Sequence variants of a minibinder against a type I site-specific deoxyribonuclease

The target was a type I site-specific deoxyribonuclease, possibly a single domain of it. Its binding site consisted mainly of strands and loops, where nonpolar side chains lay among polar and charged ones.

Target sequence: MELFSKKELSEADIKRKYITPAIEKKWNPDHIRMEAKITDGRINLKGNNVVRERCKYADYLLYLNNGKPIAVVEAKDNNHLVSEGIKQAKEYAEMMDIQCVYSSNGDAFHEYDLLTRKERVIPLD

Starting design, a helical minibinder of 84 residues: EEEEVDEVDEDASDAFALLRLAYAESGDDEEYDRGNRLLTRLYRSGLRSNSRGRRRTRRTLRRVARARSLSELRSLLRRAARAQ

Modelled complex:
């Protein structure tokens, strides 16, 4: 019995209940990093002003044992389309030279391959 | 010819997806890196106009993409690597 409908769940709850378990079904938890840093924040001077570039974080990064990232996953709550994280995931993947990106709203994964430009929707299971 | 390129893109995408599943199962970094480099070369070679081995390359990529098990995938990748 569920106290809240899927549409009422926050993005964090969608991650906890649906997306993280789905990833861990196939991937070793030691190869998954949540809230993974994509870029360091930088401090620059522009005239007399301090300019701070924000750190950027992906919801999930999947790694090889040697620390090389190979996939990015971006999450949204269930009030968004499964594909709505794709643009952000592609930006992060380009910054880190990652070929494969995923977006999910807890219903499925939208997969996009940056090399071939092919995409597909795969079930959560 | 556009249909043939679309098939190469699709086969490559499927092959890369299988390679990721193979890594998820084995945790073998070197196997992943070798397979990824090989698939990337095969994909790019299969797209080249006037490539002498283009048809063979596309056929190899198709076979890898259609592997019915991770064991078959690994065998096909090893065989393709030796043919390089």
């Amino acid at each position: 019995m569920e106290l809240f409908s899927k549409k009422e769940l926050s993005e964090a709850d969608i991650k906890r209940k649906y997306i993280t378990p789905a990833i861990e079904k196939k991937w070793n938890p030691d190869h998954i990093r949540m809230e993974a840093k994509i870029t360091d924040g930088r401090i620059n001077l522009k005239g007399n002003n301090v300019v701070r570039e924000r750190c950027k974080y992906a919801d999930y990064l999947l790694y090889l044992n040697n620390g090389k990232p190979i996939a990015v996953v971006e999450a949204k709550d269930n009030n968004h389309l499964v594909s709505e994280g794709i643009k952000q995931a592609k930006e992060y993947a380009e910054m880190m030279d990652i070929q494969c990106v995923y977006s999910s709203n807890g219903d499925a994964f939208h997969e996009y391959d940056l090399l071939t430009r092919k995409e597909r929707v795969i079930p959560l299971d | 010819e556009e249909e043939e390129v679309d098939e190469v893109d699709e086969d490559a995408s499927d092959a890369f997806a299988l390679l990721r599943l193979a890594y998820a199962e084995s945790g073998d970094d070197e196997e992943y890196d070798r397979g990824n480099r090989l698939l990337t070369r095969l994909y790019r070679s299969g797209l080249r106009s006037n490539s002498r081995g283009r048809r063979r390359t596309r056929r190899t990529l198709r076979r890898v993409a259609r592997a019915r098990s991770l064991s078959e995938l690994r065998s096909l990748l090893r065989r393709a690597a030796r043919a390089q």

All structures and effects on binding were estimates from a structure prediction model, presumably reasonable but never measured. Each trial mutated the best design so far, called the parent, and was compared with it.

Trial 1. The D9T/A24Q/Y32D variant was predicted to bind far less tightly than the parent and was dropped. In the parent, Asp9 lay against target Lys118, Ala24 against target Trp27, and Tyr32 against target Leu64 and Ile70. The variant could not be placed reliably. Putting a carboxylate beside two aliphatic side chains may have been costly, but the three effects could not be separated.

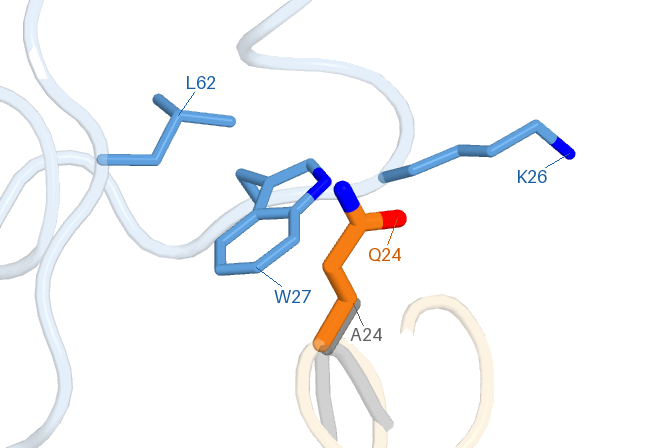
A24Q overlaid on the parent's pose near target Lys26, Trp27 and Leu62, with the old side chain gray, the new one orange and target residues blue. Only one of the repeated predictions is pictured each time, with dashes for its possible hydrogen bonds; only those that persist from model to model count as bonds in the text.

Trial 2. For the D9A variant, computed binding was stronger than the parent's, and it became the new parent. Ala9, in the binder's first helix, rested on target Lys118 as the aspartate had. That aspartate had formed no salt bridge, so its charge may have been dispensable, and alanine generally favors a helix. Elsewhere, binder Phe16 gained contact with target Thr116, and binder Asp29 gained packing and a hydrogen bond with target Asn66.

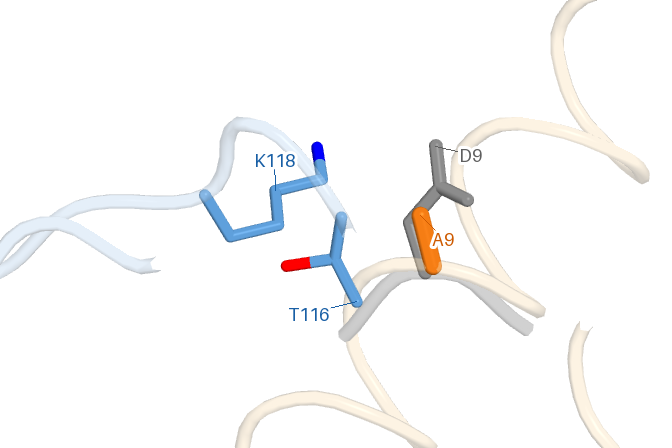
D9A beside target Thr116 and Lys118.

Trial 3. Given R20E/D29T, the binder was expected to bind far worse, so the parent was kept. Its Arg20, in the first helix, had packed against target Cys100 and formed a salt bridge with target Glu111. Its Asp29, in the second, had hydrogen-bonded to the target backbone at Asn65 and Asn66. No dependable complex emerged, plausibly because glutamate would repel target Glu111, threonine would disturb those hydrogen bonds, or both.

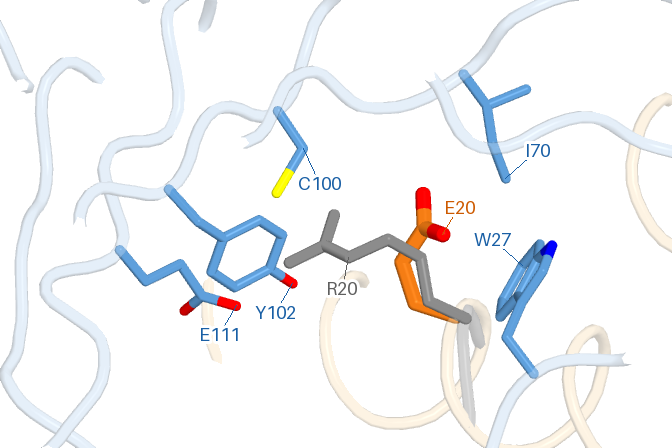
R20E overlaid on the parent's pose near target Cys100, Tyr102 and Glu111.

Trial 4. According to the model, F16W/A24R likely diminished binding greatly, and it was discarded. Along the first helix, binder Phe16 had contacted target Gln99, Leu115 and Thr116, and binder Ala24 had met target Trp27. Both replacements were larger and may have crowded the interface, although the variant's position was too uncertain to show this.

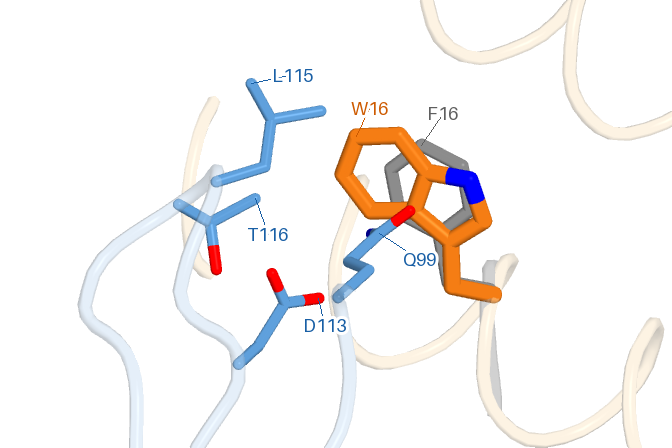
F16W overlaid on the parent's pose near target Gln99, Leu115 and Thr116.

Trial 5. With A9E/E10W/Y32W in place, predicted binding fell steeply, and the parent stood. Binder Ala9 and Glu10 had both touched target Lys118, while binder Tyr32, in the second helix, had covered target Leu64 and Ile70. No trustworthy arrangement was found for the variant. Either tryptophan may have been too bulky, and Glu9 restored the charge removed in trial 2.

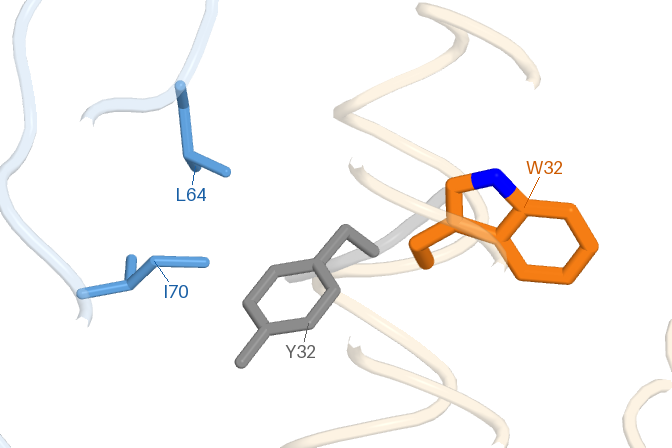
Y32W overlaid on the parent's pose near target Leu64 and Ile70.

Trial 6. The E1S/D33E variant was predicted to bind more tightly than the parent and replaced it. In the second helix, binder Glu33 kept the aspartate's salt bridge to target Lys68 and added packing against target Leu64, presumably through its extra methylene group. Binder residue 1 had no lasting target contact in either form. D33E was thus the likelier contributor, though it was not tested alone.

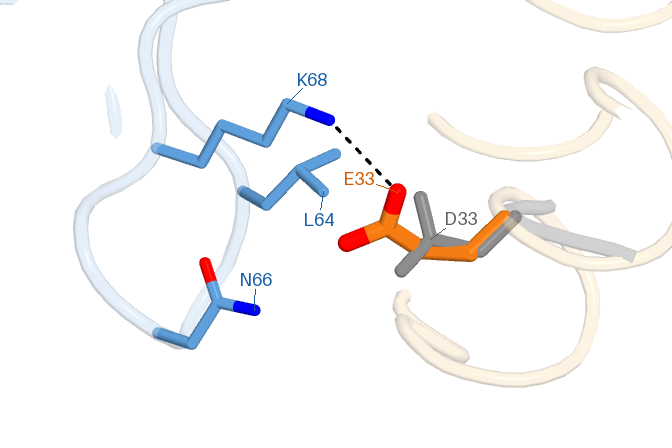
D33E beside target Leu64, Asn66 and Lys68.

Trial 7. On receiving S13Q/Y23R, the binder was expected to bind much worse, and neither mutation was kept. Binder Ser13 had sat against target Thr116 and Lys118. Further along the first helix, Tyr23 had nestled among target Trp27, His31 and Leu64 and hydrogen-bonded to the backbone of target Asn65. The variant had no well-defined placement, and a flexible, charged arginine was probably a poor substitute for that ring.

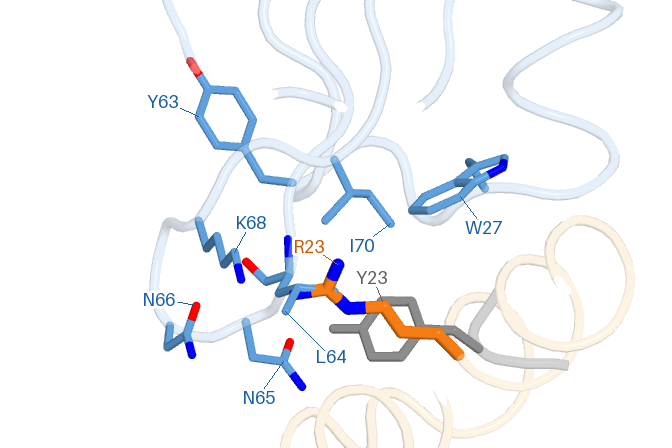
Y23R overlaid on the parent's pose near target Trp27, Leu64 and Asn65.

Trial 8. The model indicated that E10W/R20K/L21Y likely weakened binding severely, leaving the parent unchanged. Binder Glu10 and Leu21 had only grazed target Lys118 and Lys26, respectively, whereas binder Arg20 had engaged target Cys100 and Glu111 and hydrogen-bonded to target Tyr102. Lysine kept the charge but lacked arginine's broad hydrogen-bonding group. With no reliable complex, the two new aromatic residues also remained possible causes.

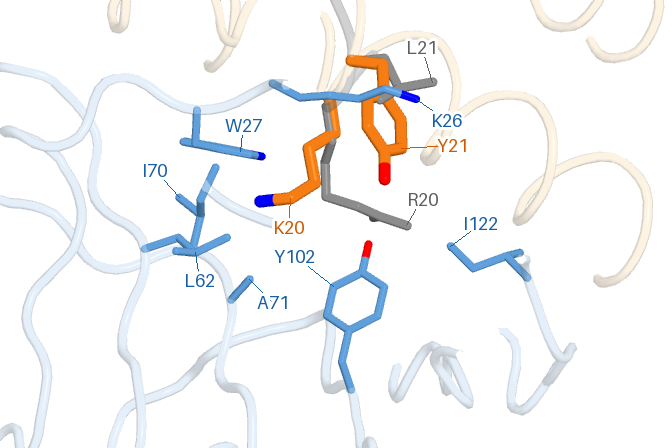
R20K/L21Y overlaid on the parent's pose near target Lys26, Trp27 and Tyr102.

Trial 9. With A24S/T40S/Y43E, computed binding dropped sharply, and the variant was set aside. In the second helix, binder Thr40 and Tyr43 had leaned on target Leu115, with the tyrosine also reaching target Thr116. Binder Ala24 had faced target Trp27. The new contacts could not be established, but all three mutations increased polarity at packing positions, which may explain the loss.

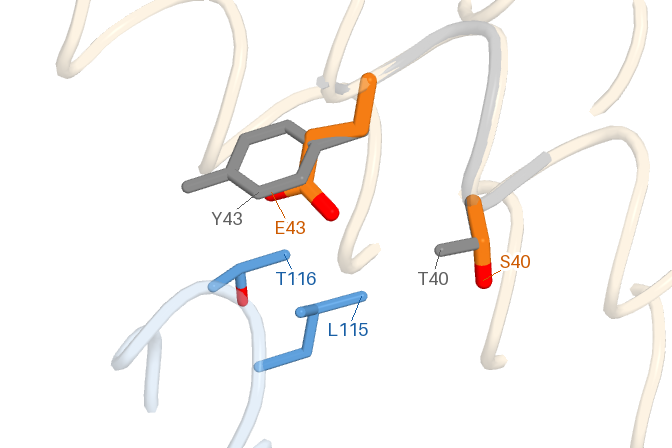
T40S/Y43E overlaid on the parent's pose near target Leu115 and Thr116.

Trial 10. For the S75R variant, modelled binding was about on par with the parent's, and the parent was retained. Neither serine nor arginine at this position in the binder's fourth helix made a persistent target contact, consistent with the neutral result.

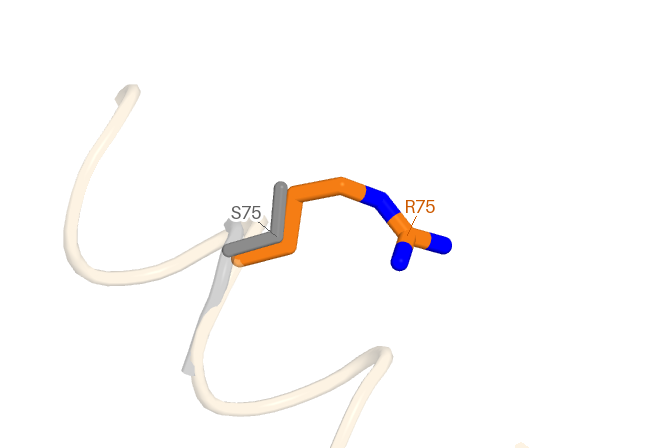
S75R, with no target residue close enough to be drawn.

Trial 11. The Y23F/R44M variant was predicted to bind far less tightly and was rejected. Phenylalanine lacked the hydroxyl with which binder Tyr23 had presumably bonded to the backbone of target Asn65. Binder Arg44, in the second helix, had merely brushed target Leu115. This suggested that the hydroxyl mattered, but the mutations were not separated and the variant could not be positioned with confidence.

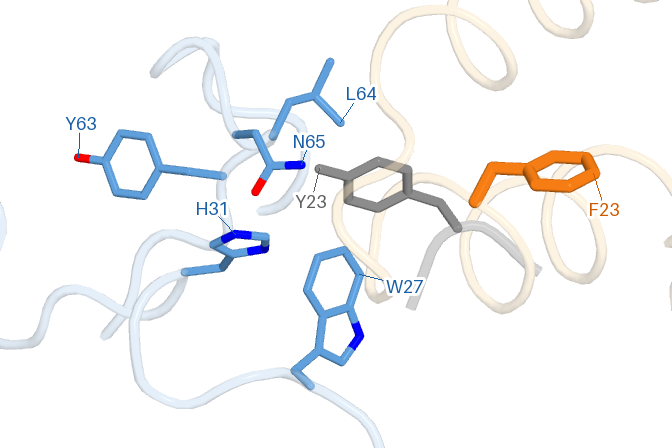
Y23F overlaid on the parent's pose near target Trp27, His31, Leu64 and Asn65.

Trial 12. For S13H/D14F/A24W, computed binding was weaker than the parent's, and the parent remained. Binder His13 kept contact with target Lys118 and exchanged packing against target Thr116 for a hydrogen bond to target Glu111. Binder Trp24 reached target Lys26 as well as Trp27. However, binder Phe14 had no stable contact in place of the aspartate's salt bridge to target Arg120, and binder Glu33 lost its bridge to target Lys68. These losses may have outweighed the gains.

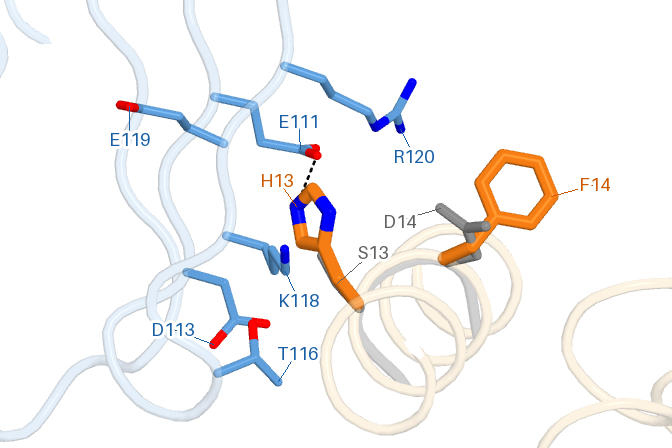
S13H/D14F near target Glu111, Lys118 and Arg120.

Trial 13. Given T40I, the binder was expected to bind about as before, and the mutation was not adopted. Binder Ile40 met target Leu115 just as threonine had, suggesting that either branched side chain suited this contact and that the hydroxyl was unnecessary.

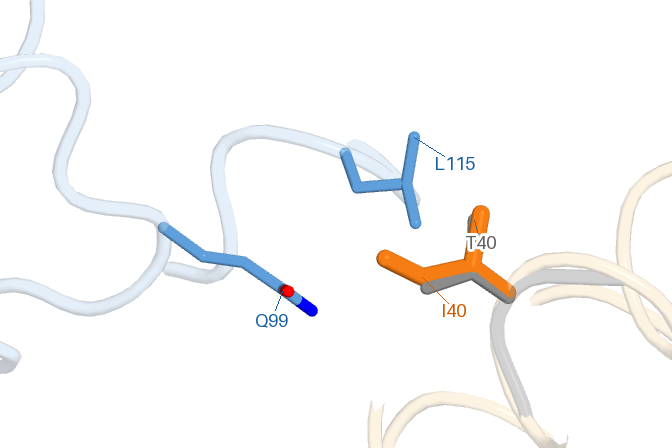
T40I near target Gln99 and Leu115.

Trial 14. According to the model, Y43F/S75R likely had little effect on binding, so the parent was kept. Binder Phe43 preserved the tyrosine's packing against target Leu115 and Thr116, and binder Arg75 again formed no steady contact. The ring alone appeared sufficient at position 43.

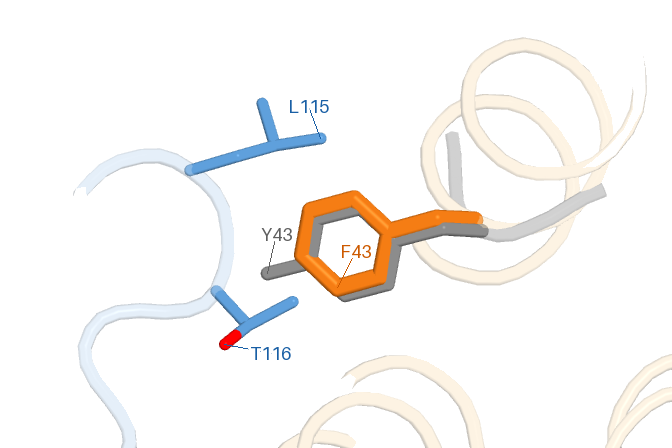
Y43F beside target Leu115 and Thr116.

Trial 15. With D6E in place, predicted binding stayed roughly level, and the mutation was not carried forward. Early in the first helix, binder Glu6 formed the same salt bridge to target Lys118 as aspartate had. The flexible lysine could presumably accommodate either length of acid.

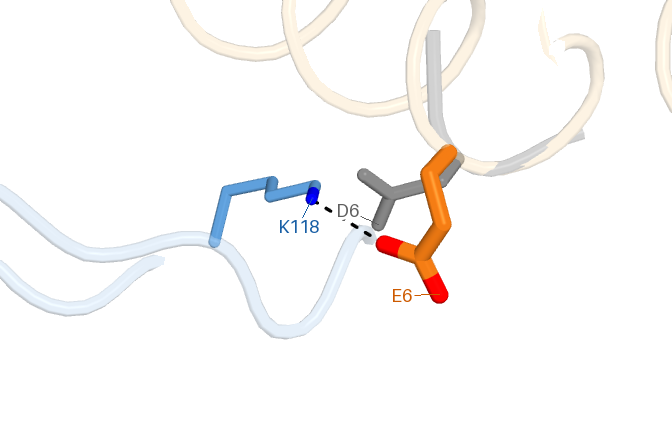
D6E beside target Lys118.

Trial 16. The S13R/L18R/E31L variant was predicted to bind more tightly and became the parent. Whereas binder Ser13 had touched target Thr116 and Lys118, Arg13 lay against target Lys118 and Arg120 and hydrogen-bonded to the backbone of target Glu119. This contact with the strand may have offset both the like charge of target Arg120 and the loss of the salt bridge between binder Glu33 and target Lys68. Binder positions 18 and 31, in the first and second helices, had no lasting target contacts before or after, but indirect contributions could not be excluded.

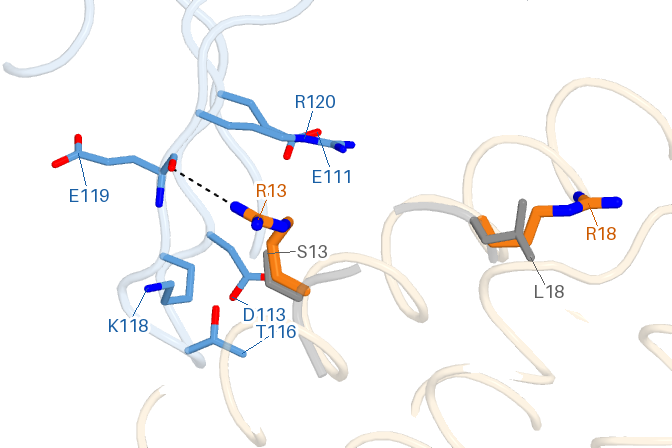
S13R/L18R with target Glu111, Lys118, Glu119 and Arg120.

The best design overall came from trial 16 and carried E1S/D9A/S13R/L18R/E31L/D33E. It was predicted to bind far better than the starting design, with a confidently modelled interface.

Final sequence: SEEEVDEVAEDARDAFARLRLAYAESGDDELYERGNRLLTRLYRSGLRSNSRGRRRTRRTLRRVARARSLSELRSLLRRAARAQ

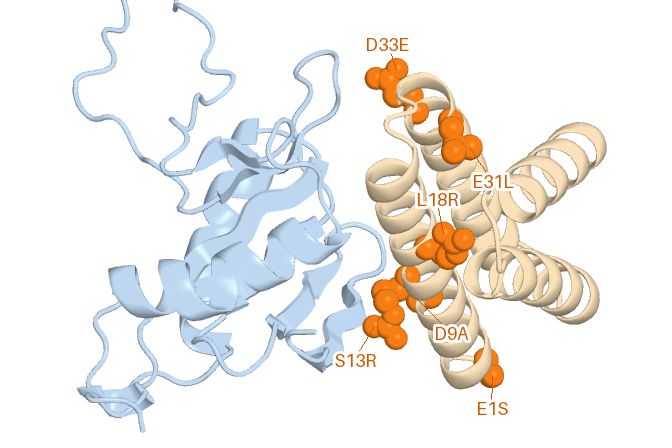
The whole final complex, with the target pale blue, the binder pale orange and side chains that differ from the start as orange spheres.

Overall, the predictions favored two binder helices presenting aromatic rings to the target's nonpolar patches: Phe16 and Tyr43 at target Leu115 and Thr116, Tyr23 at target Trp27, His31 and Leu64, and Tyr32 at target Leu64 and Ile70. Polar contacts came from binder Arg20 at target Tyr102 and Glu111, binder Asp14 at target Arg120, and binder Tyr23, Gly27 and Asp29 at the target loop holding Asn65 and Asn66. Alanine was preferred to aspartate at binder position 9, while Arg13 and Glu33 each appeared in a favored combination. Binder position 6 accepted either acid, position 40 threonine or isoleucine, and position 43 tyrosine or phenylalanine.

The predictions disfavored variants that replaced the binder's interface rings with charged residues or tryptophan, removed its Tyr23 hydroxyl, or substituted its Asp14, Arg20, Ala24 or Asp29. Each of these cautions rested on combined mutations, so the cost of any single change remained uncertain.